Changing a nanobody against a ChrR-like cupin domain-containing protein

Target sequence: MPVTKEHREFHAIAMSGDGWQLPEGYKPGGGVDEKILSGSLDPEQRQGSRTRLLRFQPGVFTTKPFVHDYWEEVFLLEGDLTVGNDEEGNGGEAFVAPTYACRPPGVYHGPFKSEGGCLLLEIHYYDPA

Starting nanobody, numbered sequentially along the chain: QVQLQESGGGLVQPGGSLRLSCAASGRISRIDRMSWFRQAPGKEREFVAVAFGLVGYSFYADSVQGRFTVSRDDAKNTVYLQMNSLKPEDTAVYYCAIVLYEDGKIGDKYWGQGTQVTVSS

Backbone model:
């Protein structure tokens, strides 16, 4: 399916309220959740775009790198995020909001840790056909 | 060079409310985050809540979610913790902490002296 995003004006509750869910590839109960703001991806057809908030609770870390076949642009809106920690959550390079990352398809990234917690704005998309 | 002063602790009955305050003073640049932690007798200090200053997002420990609200007044370098529906399990010394932002990185962390909250019949 082509990009299917509804028109939405500004909402006071975009970063709060209902709509938080477990993101694909994250451990249930692991302290990471997402809120889809617009759009969706179709990985079988390699189509679509998605904009989401991703939220790490304080002290959360992941243990394995991520990779995917879509573009990922990320703005660290609030808090801190360490990239490249080991399986025990040690090490890596720490970043603090505000900052930005762009990840082309196929690029390995992470794992991730957030000491104080963080909020990310993420935009995912496949190249246009 | 940075001092933190908590206030607002006390004795309250179960189901009651308290509002804690913590004012930071001294040589303060930008405050990245203002936090509350607590320590019950014989237990380790645990995270309660944090208020960030960029977009103003806050995080809470699961045990207080929905009952406590953290907020900050940057003009006064002050963080507040509104504690509602208090339970005996909330009894602890409550500490505030701040983390400064320095040169694009997380800077030094400072702690207050603590204020006692007791929830008892």
């Amino acid at each position: 399916m082509p990009v299917t995003k509804e028109h939405r004006e500004f909402h006071a509750i975009a970063m709060s309220g209902d709509g938080w869910q477990l993101p694909e590839g994250y451990k249930p109960g692991g302290g990471v959740d997402e809120k889809i703001l617009s759009g969706s991806l179709d990985p079988e057809q390699r189509q679509g775009s998605r904009t989401r908030l991703l939220r790490f609770q304080p002290g959360v870390f992941t243990t394995k790198p991520f990779v995917h076949d879509y573009w990922e642009e990320v703005f660290l809106l609030e808090g801190d995020l360490t990239v490249g920690n080991d399986e025990e959550g040690n090490g890596g390079e720490a970043f603090v909001a505000p900052t930005y990352a762009c990840r082309p398809p196929g690029v390995y990234h992470g794992p991730f840790k957030s000491e104080g917690g963080c909020l990310l704005l993420e935009i995912h998309y496949y190249d246009p056909a | 060079q940075v001092q933190l002063q908590e206030s607002g602790g006390g004795l309250v009955q179960p189901g009651g409310s308290l509002r804690l305050s913590c004012a930071a003073s001294g040589r303060i640049s930008r405050i990245d985050r203002m936090s509350w932690f607590r320590q019950a007798p014989g237990k380790e200090r645990e995270f309660v809540a944090v208020a960030f200053g960029l977009v103003g997002y806050s995080f809470y420990a699961d045990s207080v979610q929905g009952r406590f609200t953290v907020s900050r007044d940057d003009a006064k370098n002050t963080v507040y913790l509104q504690m509602n529906s208090l339970k005996p399990e909330d009894t602890a010394v409550y500490y505030c902490a701040i983390v400064l932002y320095e040169d694009g990185k997380i800077g030094d962390k400072y702690w207050g002296q603590g204020t006692q909250v007791t929830v008892s019949s």

All structures and binding effects here are computed rather than measured, and may be mistaken.

Design 1. The binder changes are G56->S and F59->H, both in CDR2. The G56 backbone hydrogen-bonds to target E78, while F59 lies against target R55, Q57, P58, G117 and C118. Variant versus starting design: a large predicted advantage to the start, which remains the current lead. No reliable pose emerges. Histidine, smaller and more polar than phenylalanine, may cover this patch poorly, though the serine could also contribute.

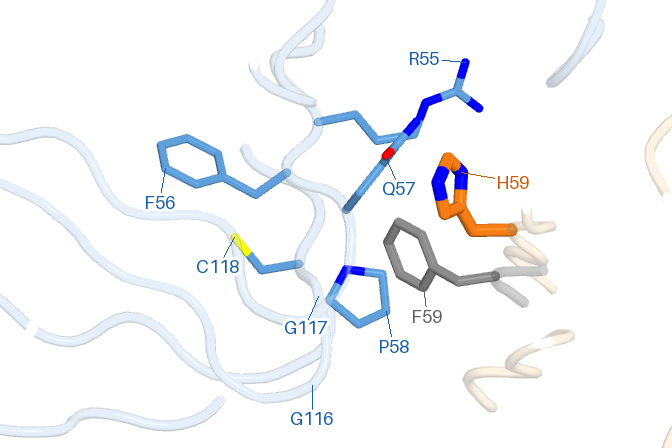
F59->H near target R55, Q57 and P58, with the old side chain gray, the new one orange and target residues blue. Throughout, dashed lines are the polar contacts of just the one model drawn; the description keeps to bonds found in a majority of the models.

Design 2. G53->L and L54->Q alter neighbors in CDR2. G53 grazes target E78; L54 hydrogen-bonds to it through the backbone and rests on target A97 and P98. Taken together, the changes appear to strongly disfavor predicted binding. The variant cannot be placed with confidence. Leucine may crowd the space around glycine, and polar glutamine may suit the alanine-proline surface poorly.

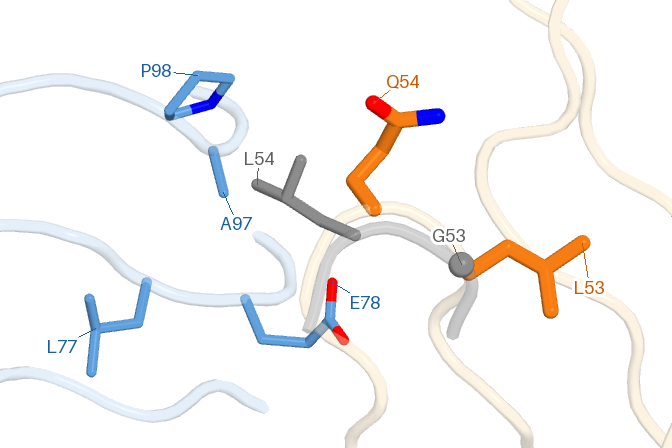
L54->Q and G53->L, overlaid on the earlier pose, near target E78, A97 and P98.

Design 3. I31->A in CDR1 joins V55->I and G56->N in CDR2. I31 has no lasting contact. V55 touches target E78, and both V55 and G56 hydrogen-bond to it through their backbones. Assuming the binder acquires all three changes, the complex is expected to be more stable, and this becomes the current lead. I55 keeps its bond and also reaches target L77, while A31 and N56 make no persistent contact. The pose shifts, and binder R33 moves its salt bridge from target D80 to E78. The gain may reflect this reseating, but no single change can be credited.

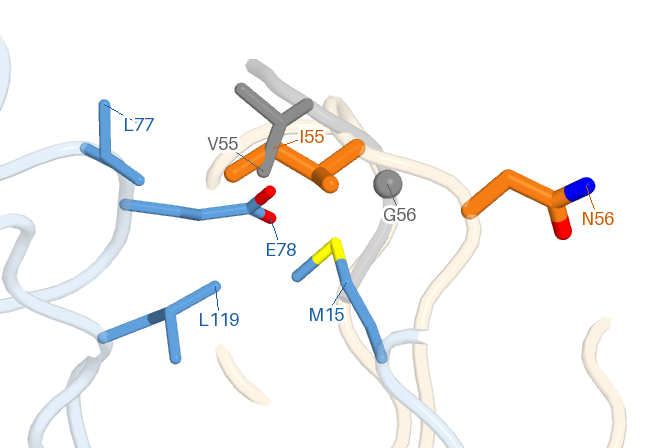
V55->I and G56->N near target L77 and E78.

Design 4. R30->Y, Y57->V and Y101->H alter CDR1, CDR2 and CDR3 respectively. R30 brushes target E78. Y57 rests on target M15 and L119 and hydrogen-bonds to target R55. Y101 covers target G79, D80 and V96, hydrogen-bonding to D80. If these changes are applied, predicted binding falls sharply. Y30 has no lasting contact, V57 retains only target M15, and H101 only target V96. Losing the reach and hydrogen bonds of two tyrosines at once is the likely cost.

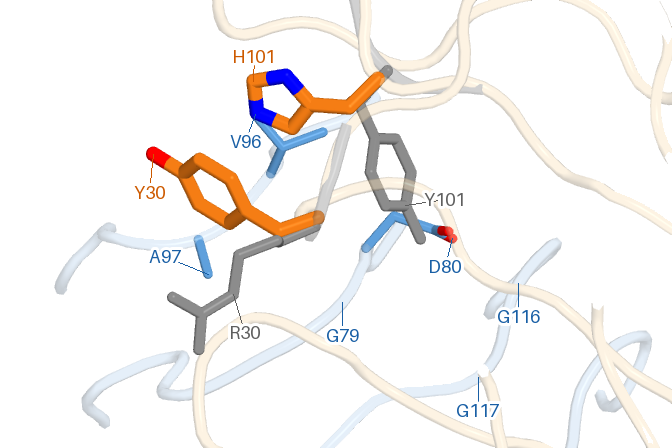
Y101->H and R30->Y with target G79, D80 and V96.

Design 5. F52->V in CDR2 is paired with G104->K in CDR3. F52 sits against target E78, G117, C118 and L119, whereas G104 only skims target V96. Within the binding region, this pair is predicted to weigh heavily against binding. No dependable pose is found. Valine probably cannot span the surface the ring covers, although the long, charged lysine may also interfere.

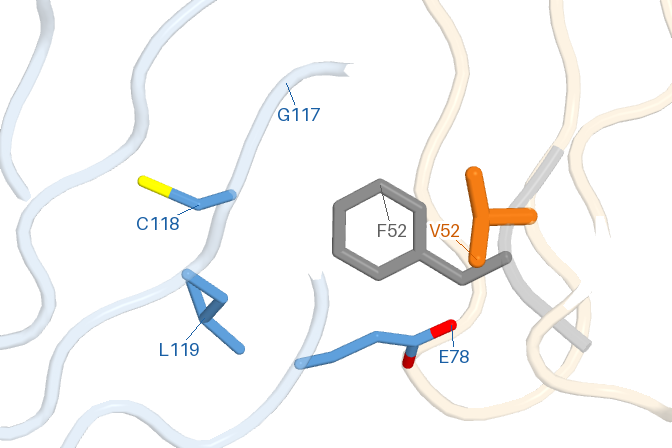
F52->V near target E78, G117, C118 and L119.

Design 6. S35->Y in CDR1 accompanies Y57->R and F59->W. S35 lightly touches target P58, Y57 contacts target M15, R55 and L119, and F59 lies along target R55, F56 and Q57. The variant's modelled engagement with the target likely fades greatly, and its pose is uncertain. Arginine would put positive charge near target R55, and two bulkier side chains may overfill the interface.

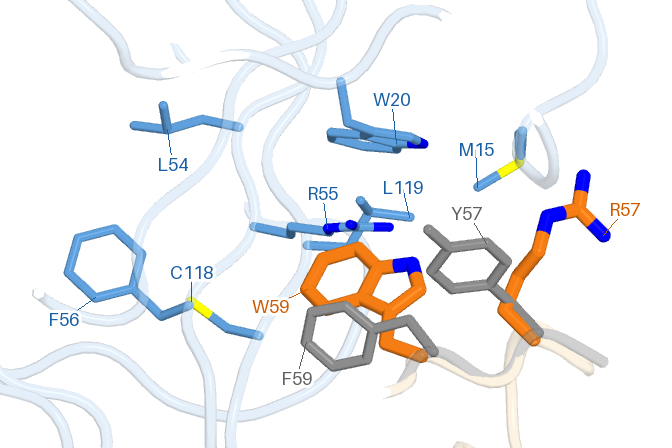
F59->W and Y57->R, overlaid on the earlier pose, near target M15, R55 and F56.

Design 7. The changes are S35->A, F52->V and Y101->F. S35 grazes target P58, F52 covers target E78 and G117 through L119, and Y101 lies over target V96 while hydrogen-bonding to target D80. Variant versus current lead: a large computed advantage to the lead. There is no trustworthy pose to inspect. F52->V is shared with design 5, which casts suspicion on losing that ring without isolating it.

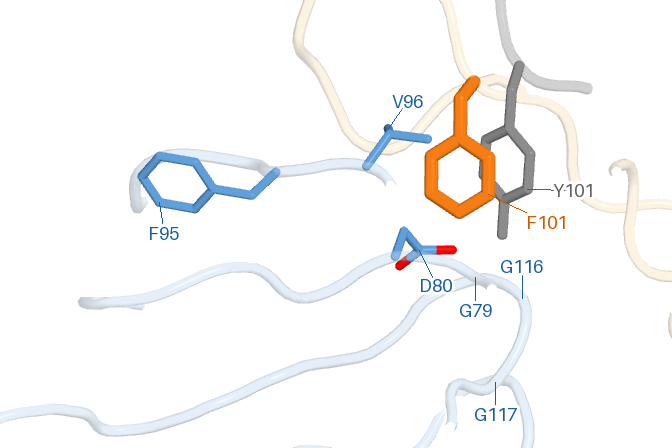
Y101->F, overlaid on the earlier pose, near target G79, D80 and V96.

Design 8. G104->A and K109->R both lie in CDR3, where the old residues just reach target V96 and E115 respectively. Taken as a pair, they appear to disfavor binding in the prediction. A104 still only skims V96, while R109 gains a salt bridge with E115 and a hydrogen bond to its backbone. These contacts do not explain the decline: an added salt bridge need not improve a design.

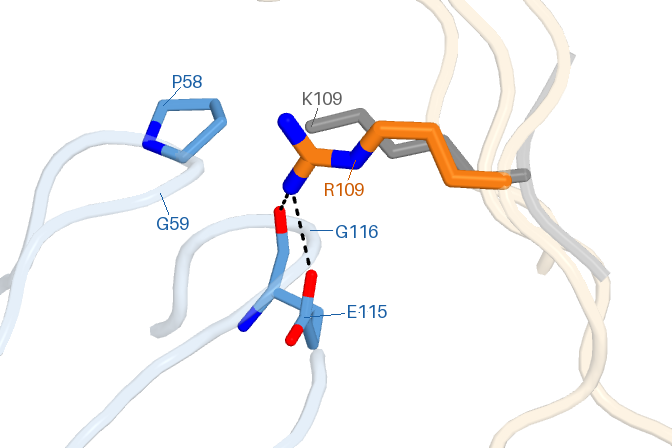
K109->R near target E115 and G116.

Design 9. F52->W and Y101->F exchange one aromatic side chain for another at two sites. F52 rests on target E78 and G117 through L119; Y101 contacts target G79, D80 and V96. With both changes, the complex is expected to be much less stable. No convincing pose results. Tryptophan may be too large for its site, and phenylalanine lacks the hydroxyl that can bond to target D80.

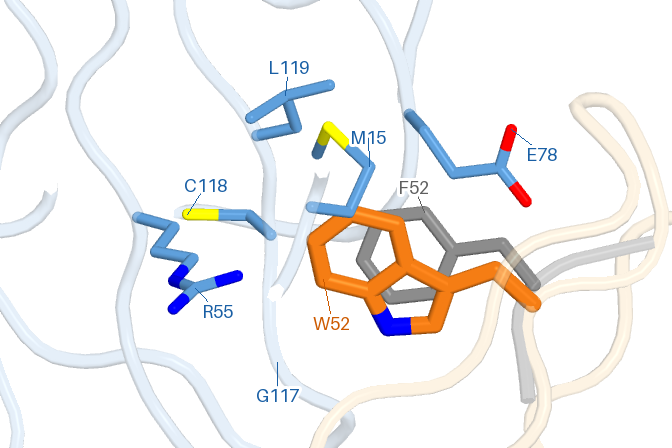
F52->W near target E78, C118 and L119.

Design 10. R33->S in CDR1 and K109->T in CDR3 remove two positive charges. R33 touches target G116 and forms a salt bridge with target E78; K109 brushes target E115. If both are applied, predicted binding goes up, making this the current lead. S33 sits against target G116 and hydrogen-bonds to its backbone, while T109 stays marginal. Binder Y57 gains packing against target R55, and Y101 loses its bond to the target D80 backbone. A short polar residue may fit beside glycine better than a long, flexible arginine, though the two changes are not tested apart.

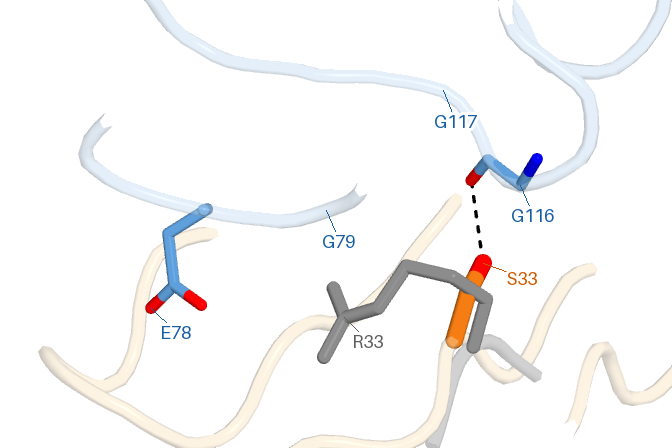
R33->S near target E78 and G116.

Design 11. G53->S and F59->Y each add a hydroxyl to CDR2. G53 skims target E78, and F59 lies along target R55, F56 and Q57. In this part of the binding region, the pair is predicted to disfavor binding. S53 gains nothing, Y59 loses target F56, and binder I55 loses target L77. These small differences leave the cause unclear, but the added polar groups may shed water without finding partners.

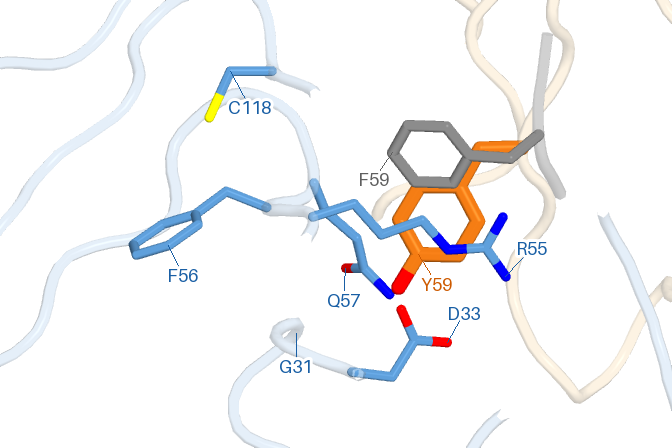
F59->Y near target R55, F56 and Q57.

Design 12. The changes are S33->N, F52->Y and Y101->F. S33 bonds to the target G116 backbone, F52 covers target E78, G79, G116 and G117, and Y101 bonds to target D80. The variant's predicted engagement likely fades a great deal, with no reliable placement on the target. Enlarging binder positions 33 and 52 may crowd the glycine-rich surface they share.

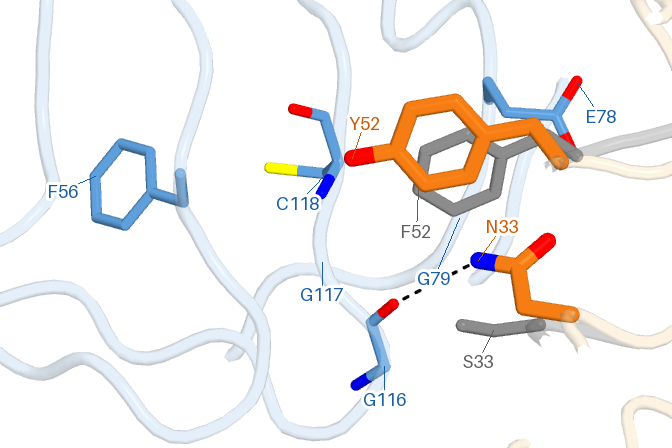
F52->Y and S33->N near target E78, G116 and G117.

Design 13. S58->A in CDR2 comes with Y101->V. S58 has no persistent contact; Y101 covers target G79, D80 and V96 and hydrogen-bonds to D80. Variant versus current lead: predicted advantage to the variant, which takes over. A58 likewise makes no lasting contact, and V101 touches only target V96. Binder Y57 gains contact with target E78, while I55 and F59 lose target L77 and F56 respectively. The contacts do not readily explain the gain, but suggest that the bond to D80 is dispensable.

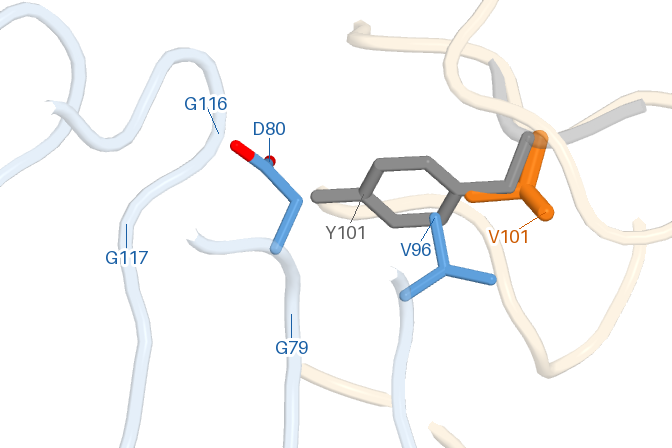
Y101->V near target G79, D80 and V96.

Design 14. N56->G and V101->Y restore two starting residues. In the current lead, the N56 backbone bonds to target E78 and V101 touches target V96. Taken together, the changes appear about neutral for predicted binding, so the lead stays. G56 keeps the bond, which needs no side chain, and Y101 regains target G79 and D80. Both positions seem tolerant, unless opposing effects cancel.

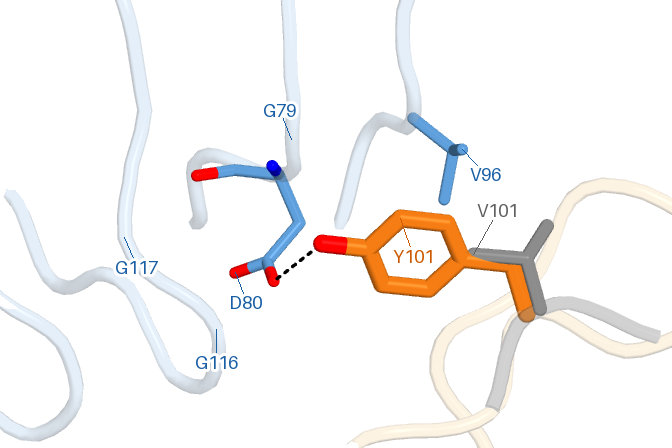
V101->Y near target G79, D80 and V96.

Design 15. F52->M and I55->V alter CDR2. F52 covers target E78, G79, G117 and C118; I55 touches E78 and bonds to it through the backbone. Assuming the binder acquires both, the modelled complex will be far less stable. M52 retains only target E78, while V55 keeps its contacts and adds target L119. Binder N56 and Y57 lose hydrogen bonds to target E78 and M15 respectively. Flexible methionine probably substitutes poorly for a flat ring that helps seat the loop.

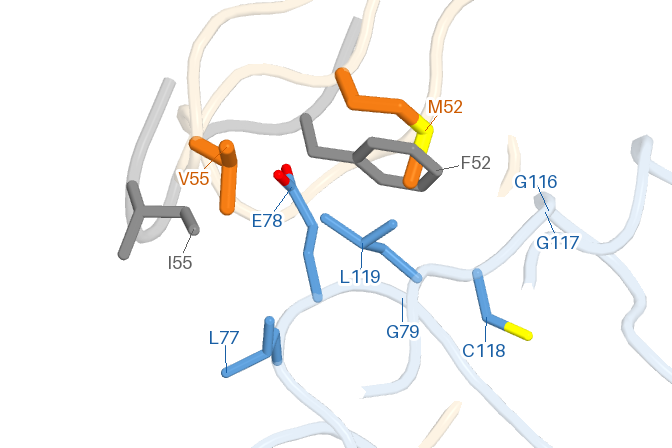
F52->M and I55->V near target E78, G117, C118 and L119.

The best overall is design 13, predicted to bind far better than the start. It carries I31->A, R33->S, V55->I, G56->N, S58->A, Y101->V and K109->T.

Final sequence: QVQLQESGGGLVQPGGSLRLSCAASGRISRADSMSWFRQAPGKEREFVAVAFGLINYAFYADSVQGRFTVSRDDAKNTVYLQMNSLKPEDTAVYYCAIVLVEDGKIGDTYWGQGTQVTVSS

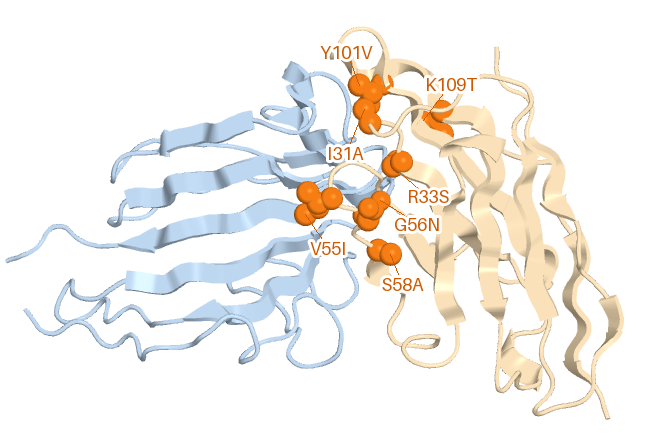
The final complex, with the target pale blue, the binder pale orange and side chains that differ from the start as orange spheres.

The predictions favor an interface carried by the binder's CDR2. The backbones of L54, I55 and N56 hydrogen-bond to target E78, with aliphatic side chains at 54 and 55 and either asparagine or glycine at 56. Three aromatics flank them: F52 over target E78, G79, G117 and C118, Y57 hydrogen-bonding to target M15 and R55, and F59 along target R55 and Q57. Nearby, binder F37, F47 and V50 meet target P58.

Elsewhere, the predictions favor a small polar residue at binder position 33, facing the target G116 backbone, and accept valine or tyrosine at 101, against target V96. They argue against replacing binder F52, Y57 or F59, or enlarging G53 or G104, and they do not reliably reward salt bridges. Because every design combines changes, each of these preferences remains an inference.